Designing a minibinder against a hemerythrin-like protein

The target is a hemerythrin-like metal-binding protein from Oxalobacteraceae.

Target sequence: MDTWNEEMALGLPAIDETHAALFSAIARLEQLDDQQFTTAFRDLIAAVERDFRDEEALMEEIGFPSLASHREQHARVLCGLHHAWAAVDEGDLAQGRHALTLLPQWLLFHQATMDMDMALAAALELAQQHAN

Starting binder: MSLEEILEKLEEVLERQREILKKIIENSDKYDFLKDNIYHFPKQRKDVIELVKKAIEEYEEQLEDVDEEEREKIERYIEKLERILDILKSL

Folding the sequences together gives this model.
Amino acid sequence: MDTWNEEMALGLPAIDETHAALFSAIARLEQLDDQQFTTAFRDLIAAVERDFRDEEALMEEIGFPSLASHREQHARVLCGLHHAWAAVDEGDLAQGRHALTLLPQWLLFHQATMDMDMALAAALELAQQHAN
Amino acid sequence: MSLEEILEKLEEVLERQREILKKIIENSDKYDFLKDNIYHFPKQRKDVIELVKKAIEEYEEQLEDVDEEEREKIERYIEKLERILDILKSL
Repeated sequence: MDTWNEEMALGLPAIDETHAALFSAIARLEQLDDQQFTTAFRDLIAAVERDFRDEEALMEEIGFPSLASHREQHARVLCGLHHAWAAVDEGDLAQGRHALTLLPQWLLFHQATMDMDMALAAALELAQQHAN
Repeated sequence: MSLEEILEKLEEVLERQREILKKIIENSDKYDFLKDNIYHFPKQRKDVIELVKKAIEEYEEQLEDVDEEEREKIERYIEKLERILDILKSL
């Protein structure tokens, strides 16, 4: 379950494209040696932050009723990633590699639950526009 | 994309995500680190269930003033939304 495939798509092309890129980046990071890992891990965190901003922007646009809860979960994961980054930045790459083993499963779960609800709400908004 | 196509695709996407979720849950030793999502998910799913229920109610109101052809279309929309609702409640 650590690799992206089209069965995982939510039907939101921009978000699906970003999620596919995140899983690809995680897989690549797992193969990097210690010298390359630190910079790539920082870049991964930045990519996760961009994905979350895009999701939150969509939820704001459609008036998603659970935006606050969704935003809170995003913040908690980012807090954990930044904690791991602080360790990596000080030379403890094991904490970064450990976080990397957990992140794909969290992303799959979050996508299958929280992001699916967002995608459904977005689709209903689109359907209502067709009715009008 | 037509409304029927939107709803059909939505049901397909939702079913695939349900299967992904089942596989994640079967891996119970990882459940504790997902605890935050699991704790909050039922509350957030409730809001979405209410959105679907409201959409169904709005279509049911439309049935009162339509000819037979339009009635059949709206009934198909309601059926698809009800299947979506059942999937949401099963997660």

Every structure and every effect on binding described here comes from computation, not from experiment.

The binder's Leu21, in helix 1, rests against target Phe109 and Thr113. What does shortening it with L21V do?

Result: Computed binding goes up, and this mutant becomes the parent, the design that further edits build on. Val21 touches target Ala112 and Thr113, while binder Arg16 gains a salt bridge to target Glu7. The smaller side chain may let the helix settle more comfortably.

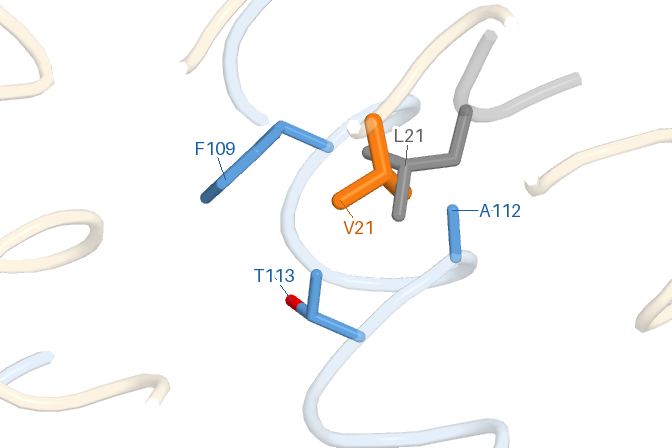
L21V is shown with the old side chain in gray, the new one in orange and target Phe109, Ala112 and Thr113 in blue. Throughout, dashed lines are the polar contacts of just the one model drawn; a bond that most other predictions lack is treated as absent in the text.

In helix 3, binder Ile84 touches target Leu120. How does an aromatic ring, I84F, fare there?

Result: The mutant scores far below the parent. Phe84 makes no steady target contact, and the new salt bridge disappears. The ring probably fits poorly in isoleucine's space.

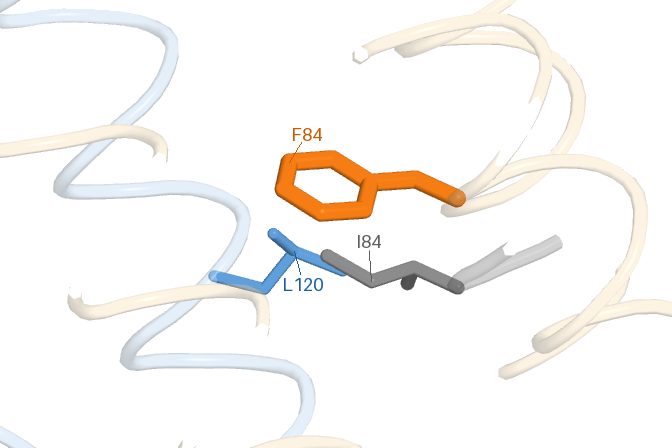
I84F is shown beside target Leu120.

Binder Gln17, in helix 1, lies against target Ala112. What follows when Q17N shortens it by one carbon?

Result: Computed binding is about the same, and the parent stays. Asn17 still touches target Ala112, so the shorter amide seems sufficient for that contact.

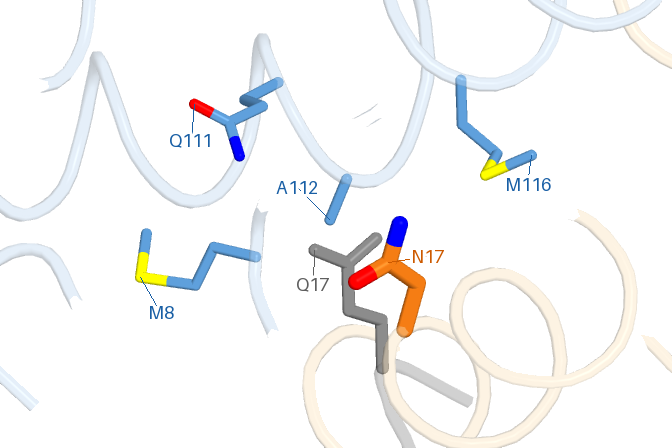
Q17N is shown with target Met8, Gln111, Ala112 and Met116.

Binder Val48, in helix 2, contacts target Asp117. How does the larger, polar side chain of V48H compare?

Result: It brings a large predicted loss. His48 hydrogen-bonds to target Asp117 and touches Met116 and Leu120, but the binder shifts and loses its salt bridge to target Glu7. The new bond apparently cannot offset the cost of accommodating the ring.

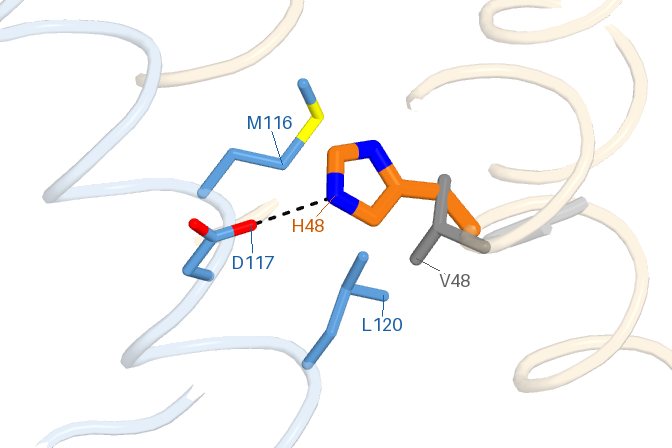
V48H is shown with target Met116, Asp117 and Leu120, the old binder laid onto the new pose.

Farther along helix 2, binder Ala55 touches target Leu124. What does enlarging it with A55L do?

Result: The edit is predicted to stabilize the complex, and the parent is now L21V+A55L. Leu55 reaches target Gln128, while binder Leu10 gains contacts with target Ala123 and Leu124. The benefit may come partly from this neighboring hydrophobic packing.

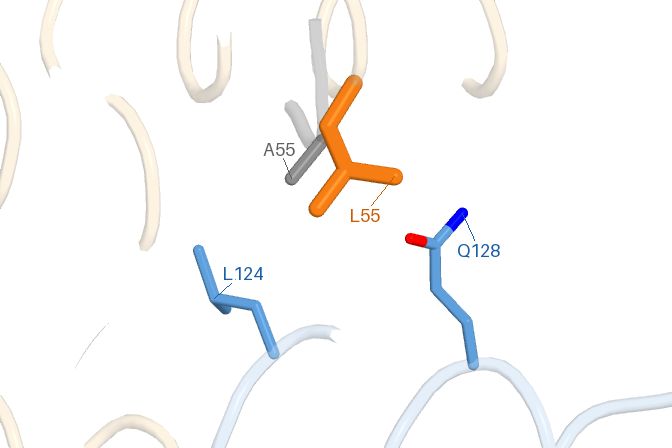
A55L is shown with target Leu124 and Gln128.

With binder Leu55 now against target Gln128, what happens when L55S makes it small and polar?

Result: Computed binding goes down. Ser55 touches target Leu124 instead, and binder Leu10 loses the contacts it had just gained. Serine is probably too short to support the arrangement leucine allows.

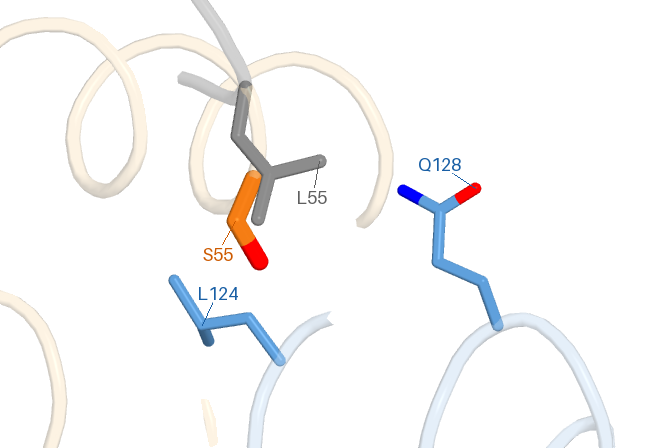
L55S is shown with target Leu124 and Gln128.

Binder Ile24, in helix 1, sits against target Leu108 and Phe109. How does the longer, flexible side chain of I24M do?

Result: It scores below the parent. Met24 keeps both contacts and adds target Gln105, but binder Phe33 and Leu34 lose touch with target Leu102 and Trp106, respectively. The extra reach may disturb its neighbors.

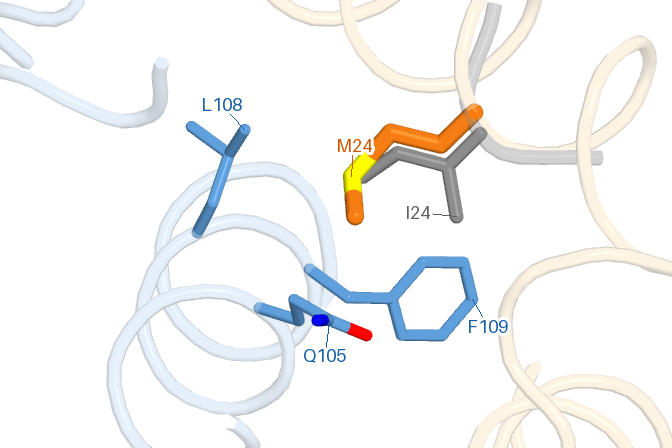
I24M is shown with target Gln105, Leu108 and Phe109.

In the current parent, binder Gln17 hydrogen-bonds to the backbone of target Glu7 and Ala9 and touches target Leu10, Ala112 and Met116. What does Q17N do in this setting?

Result: Here it is predicted to impair binding. Asn17 keeps only target Ala112 and Met116, apparently too short to reach the backbone. The same edit can cost more when the old residue is doing more.

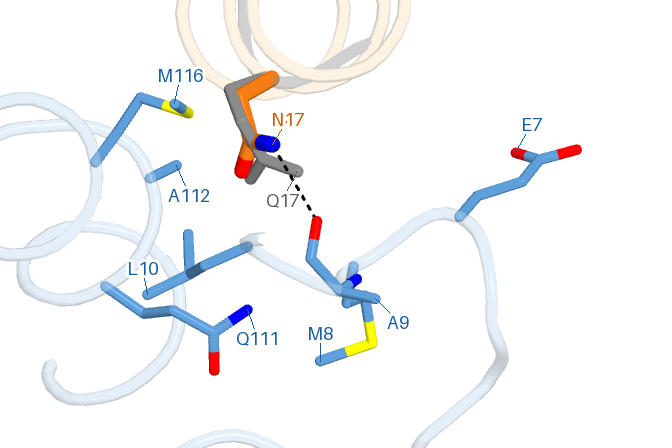
Q17N is shown with target Glu7, Ala9, Leu10, Ala112 and Met116.

Binder Val52, in helix 2, only grazes target Leu120 and Leu124. What comes of extending it with V52Y?

Result: There is a predicted loss. Tyr52 contacts both leucines and hydrogen-bonds to the backbone of target Leu120, yet binder Leu10 loses target Leu124. The ring may displace packing worth more than it adds.

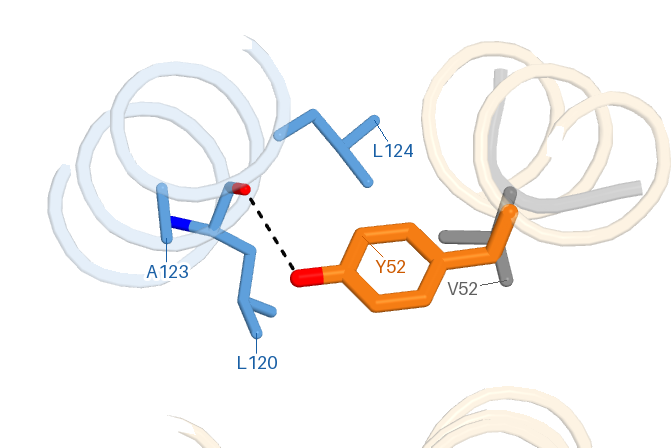
V52Y is shown with target Leu120, Ala123 and Leu124.

What if V52E replaces the same valine, placing a charge beside those two target leucines?

Result: Computed binding goes down sharply. Glu52 touches target Leu124, which binder Leu10 again loses. A carboxylate is costly to shield from water, which likely adds to the trouble of fitting a larger residue here.

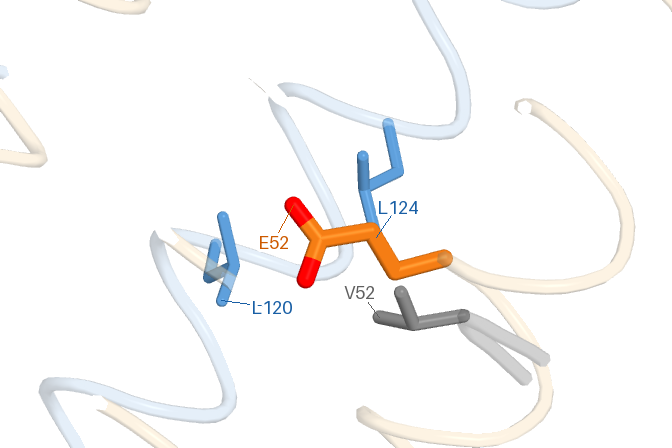
V52E is shown with target Leu120 and Leu124.

Binder Ile84 still leans on target Leu120. How does I84T, similarly branched but smaller and polar, compare?

Result: It is predicted to destabilize the complex greatly, although Thr84 keeps the contact. Elsewhere, binder Gln17 loses its bond to target Ala9. Together with I84F, this suggests that the position needs both isoleucine's size and its nonpolar character.

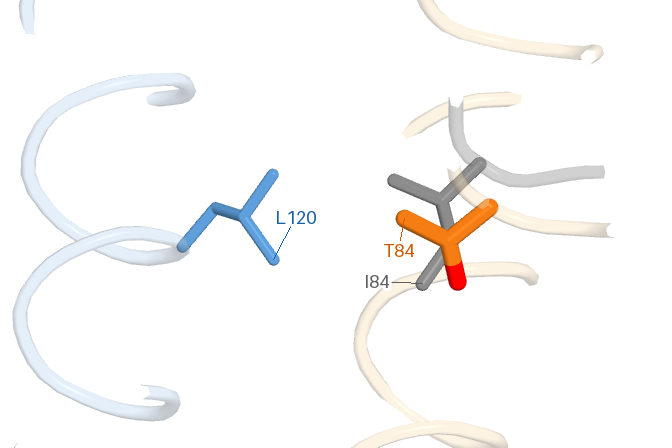
I84T is shown beside target Leu120.

Binder Phe33, in helix 2, meets target Leu102 and Trp106. What does exchanging its ring for a branched chain, F33L, do?

Result: The mutant scores below the parent. Leu33 touches target Leu102 and Gln105, and both it and binder Leu34 are out of contact with target Trp106. Leucine's shape may suit this patch less well.

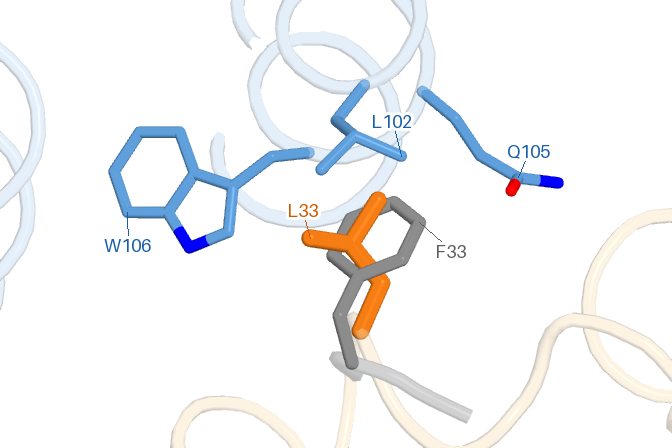
F33L is shown with target Leu102, Gln105 and Trp106.

And F33H, which offers target Leu102 and Trp106 a smaller, polar ring?

Result: Computed binding is essentially unchanged, and the parent keeps Phe33. His33 touches target Leu102 and Gln105, hydrogen-bonding to the former's backbone and to the latter. These bonds may make up for losing target Trp106.

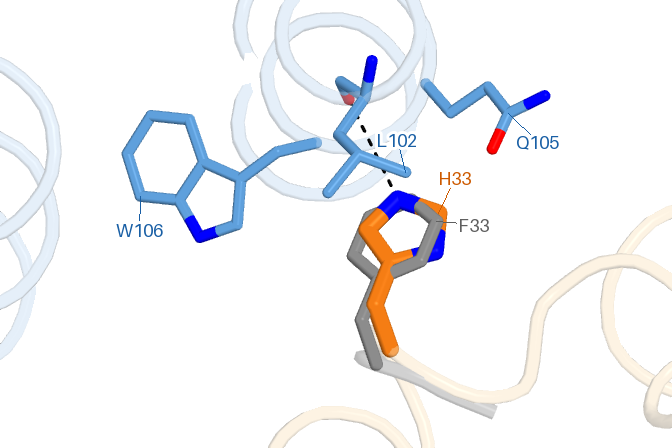
F33H is shown with target Leu102, Gln105 and Trp106.

Binder Ile20, in helix 1, sits among target Met8, Leu108 and Ala112. What is the effect of a long, charged side chain, I20K?

Result: The predicted loss is large. Lys20 only brushes target Met8. Its charge probably keeps it out of this nonpolar hollow, leaving the space unfilled.

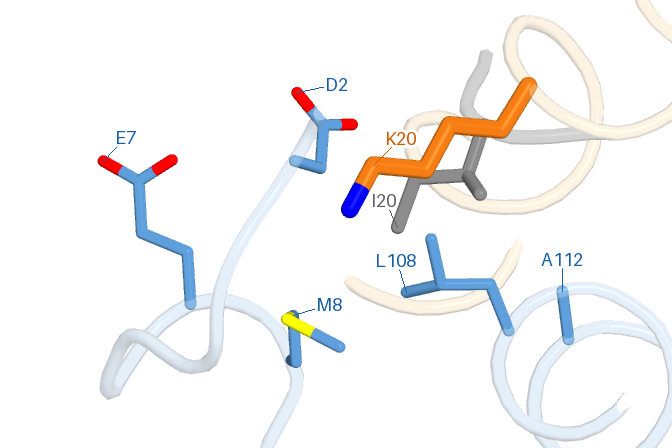
I20K is shown with target Asp2, Glu7, Met8, Leu108 and Ala112.

Back at binder Phe33, against target Leu102 and Trp106, how does the unbranched chain of F33M fare?

Result: It scores level with the parent and is not carried forward. Met33 touches only target Leu102, so neither a ring nor its contact with target Trp106 seems essential. The contacts do not fully explain why methionine is tolerated and leucine is not.

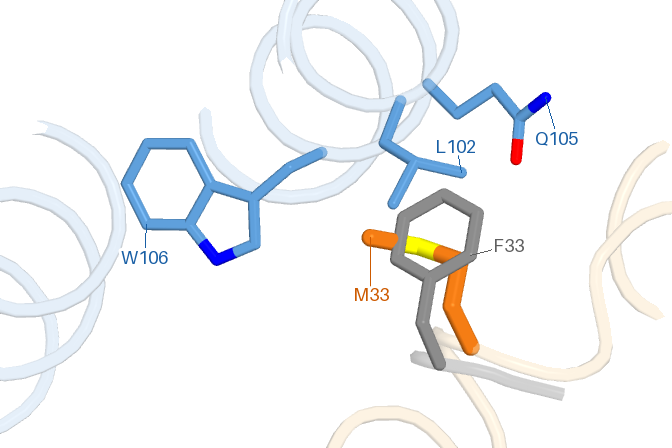
F33M is shown with target Leu102, Gln105 and Trp106.

Binder Leu55 contacts target Gln128. What happens when L55I keeps its size but moves the branch toward the backbone?

Result: Computed binding goes down, even though Ile55 touches both target Leu124 and Gln128. The contacts offer no clear reason, but leucine generally suits a helix better, which may matter here.

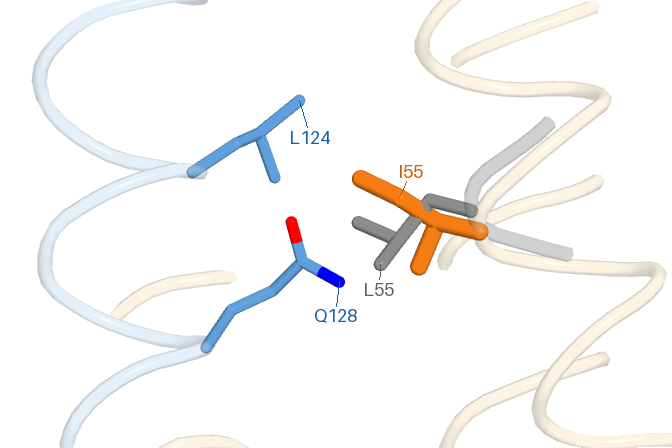
L55I is shown with target Leu124 and Gln128.

Binder Tyr31, in the loop between helices 1 and 2, rests on target Gln105. What does the acidic replacement Y31E do?

Result: It is predicted to impair binding. Glu31 gives up that contact and makes only a glancing one with target Leu102. Tyrosine's broad ring probably covers this surface better.

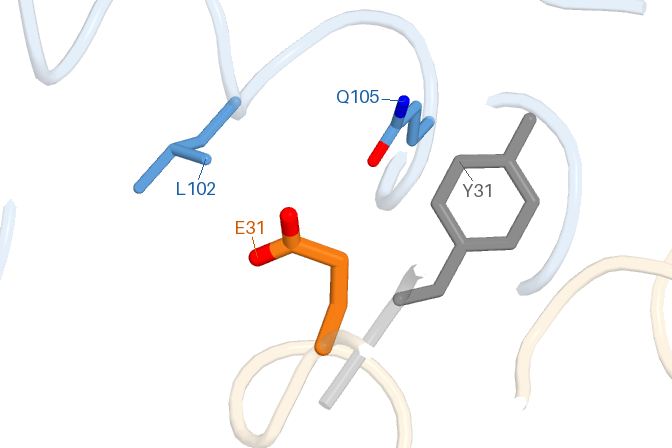
Y31E is shown with target Leu102 and Gln105.

The best design overall is L21V+A55L, which scores far above the start and has a confidently predicted interface.

Final binder: MSLEEILEKLEEVLERQREIVKKIIENSDKYDFLKDNIYHFPKQRKDVIELVKKLIEEYEEQLEDVDEEEREKIERYIEKLERILDILKSL

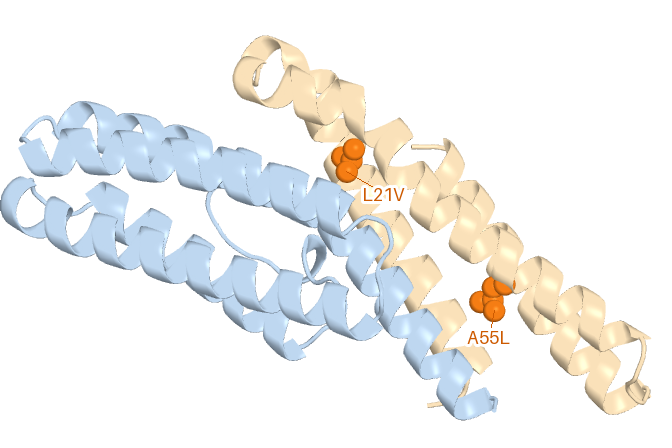
The final complex is shown with the target in pale blue, the binder in pale orange and the L21V+A55L side chains as orange spheres.

Against this target, the predictions favor a closely fitted, mostly nonpolar binder face. On helix 1, that means Ile20 and Ile24 around target Leu108, a compact Val21 against target Ala112 and Thr113, and Gln17 long enough to bond to the target backbone. Near target Leu120, Leu124 and Gln128, they favor the binder's small Val48 and Val52, leucine at 55 and isoleucine at 84. Binder position 31 prefers tyrosine to glutamate, while 33 accepts phenylalanine, histidine or methionine more readily than leucine. Binder Asn37, Arg45 and Asp47 make modelled polar links to target Gln73, Asp117 and Ser66, respectively, though no edit tests them.

The predictions most strongly disfavor lysine at binder position 20, glutamate at 52, threonine at 84 and the rings tried at 48 and 84. They favor keeping charge and excess bulk away from the nonpolar patches, and preserving the surrounding fit over adding a contact or hydrogen bond at its expense.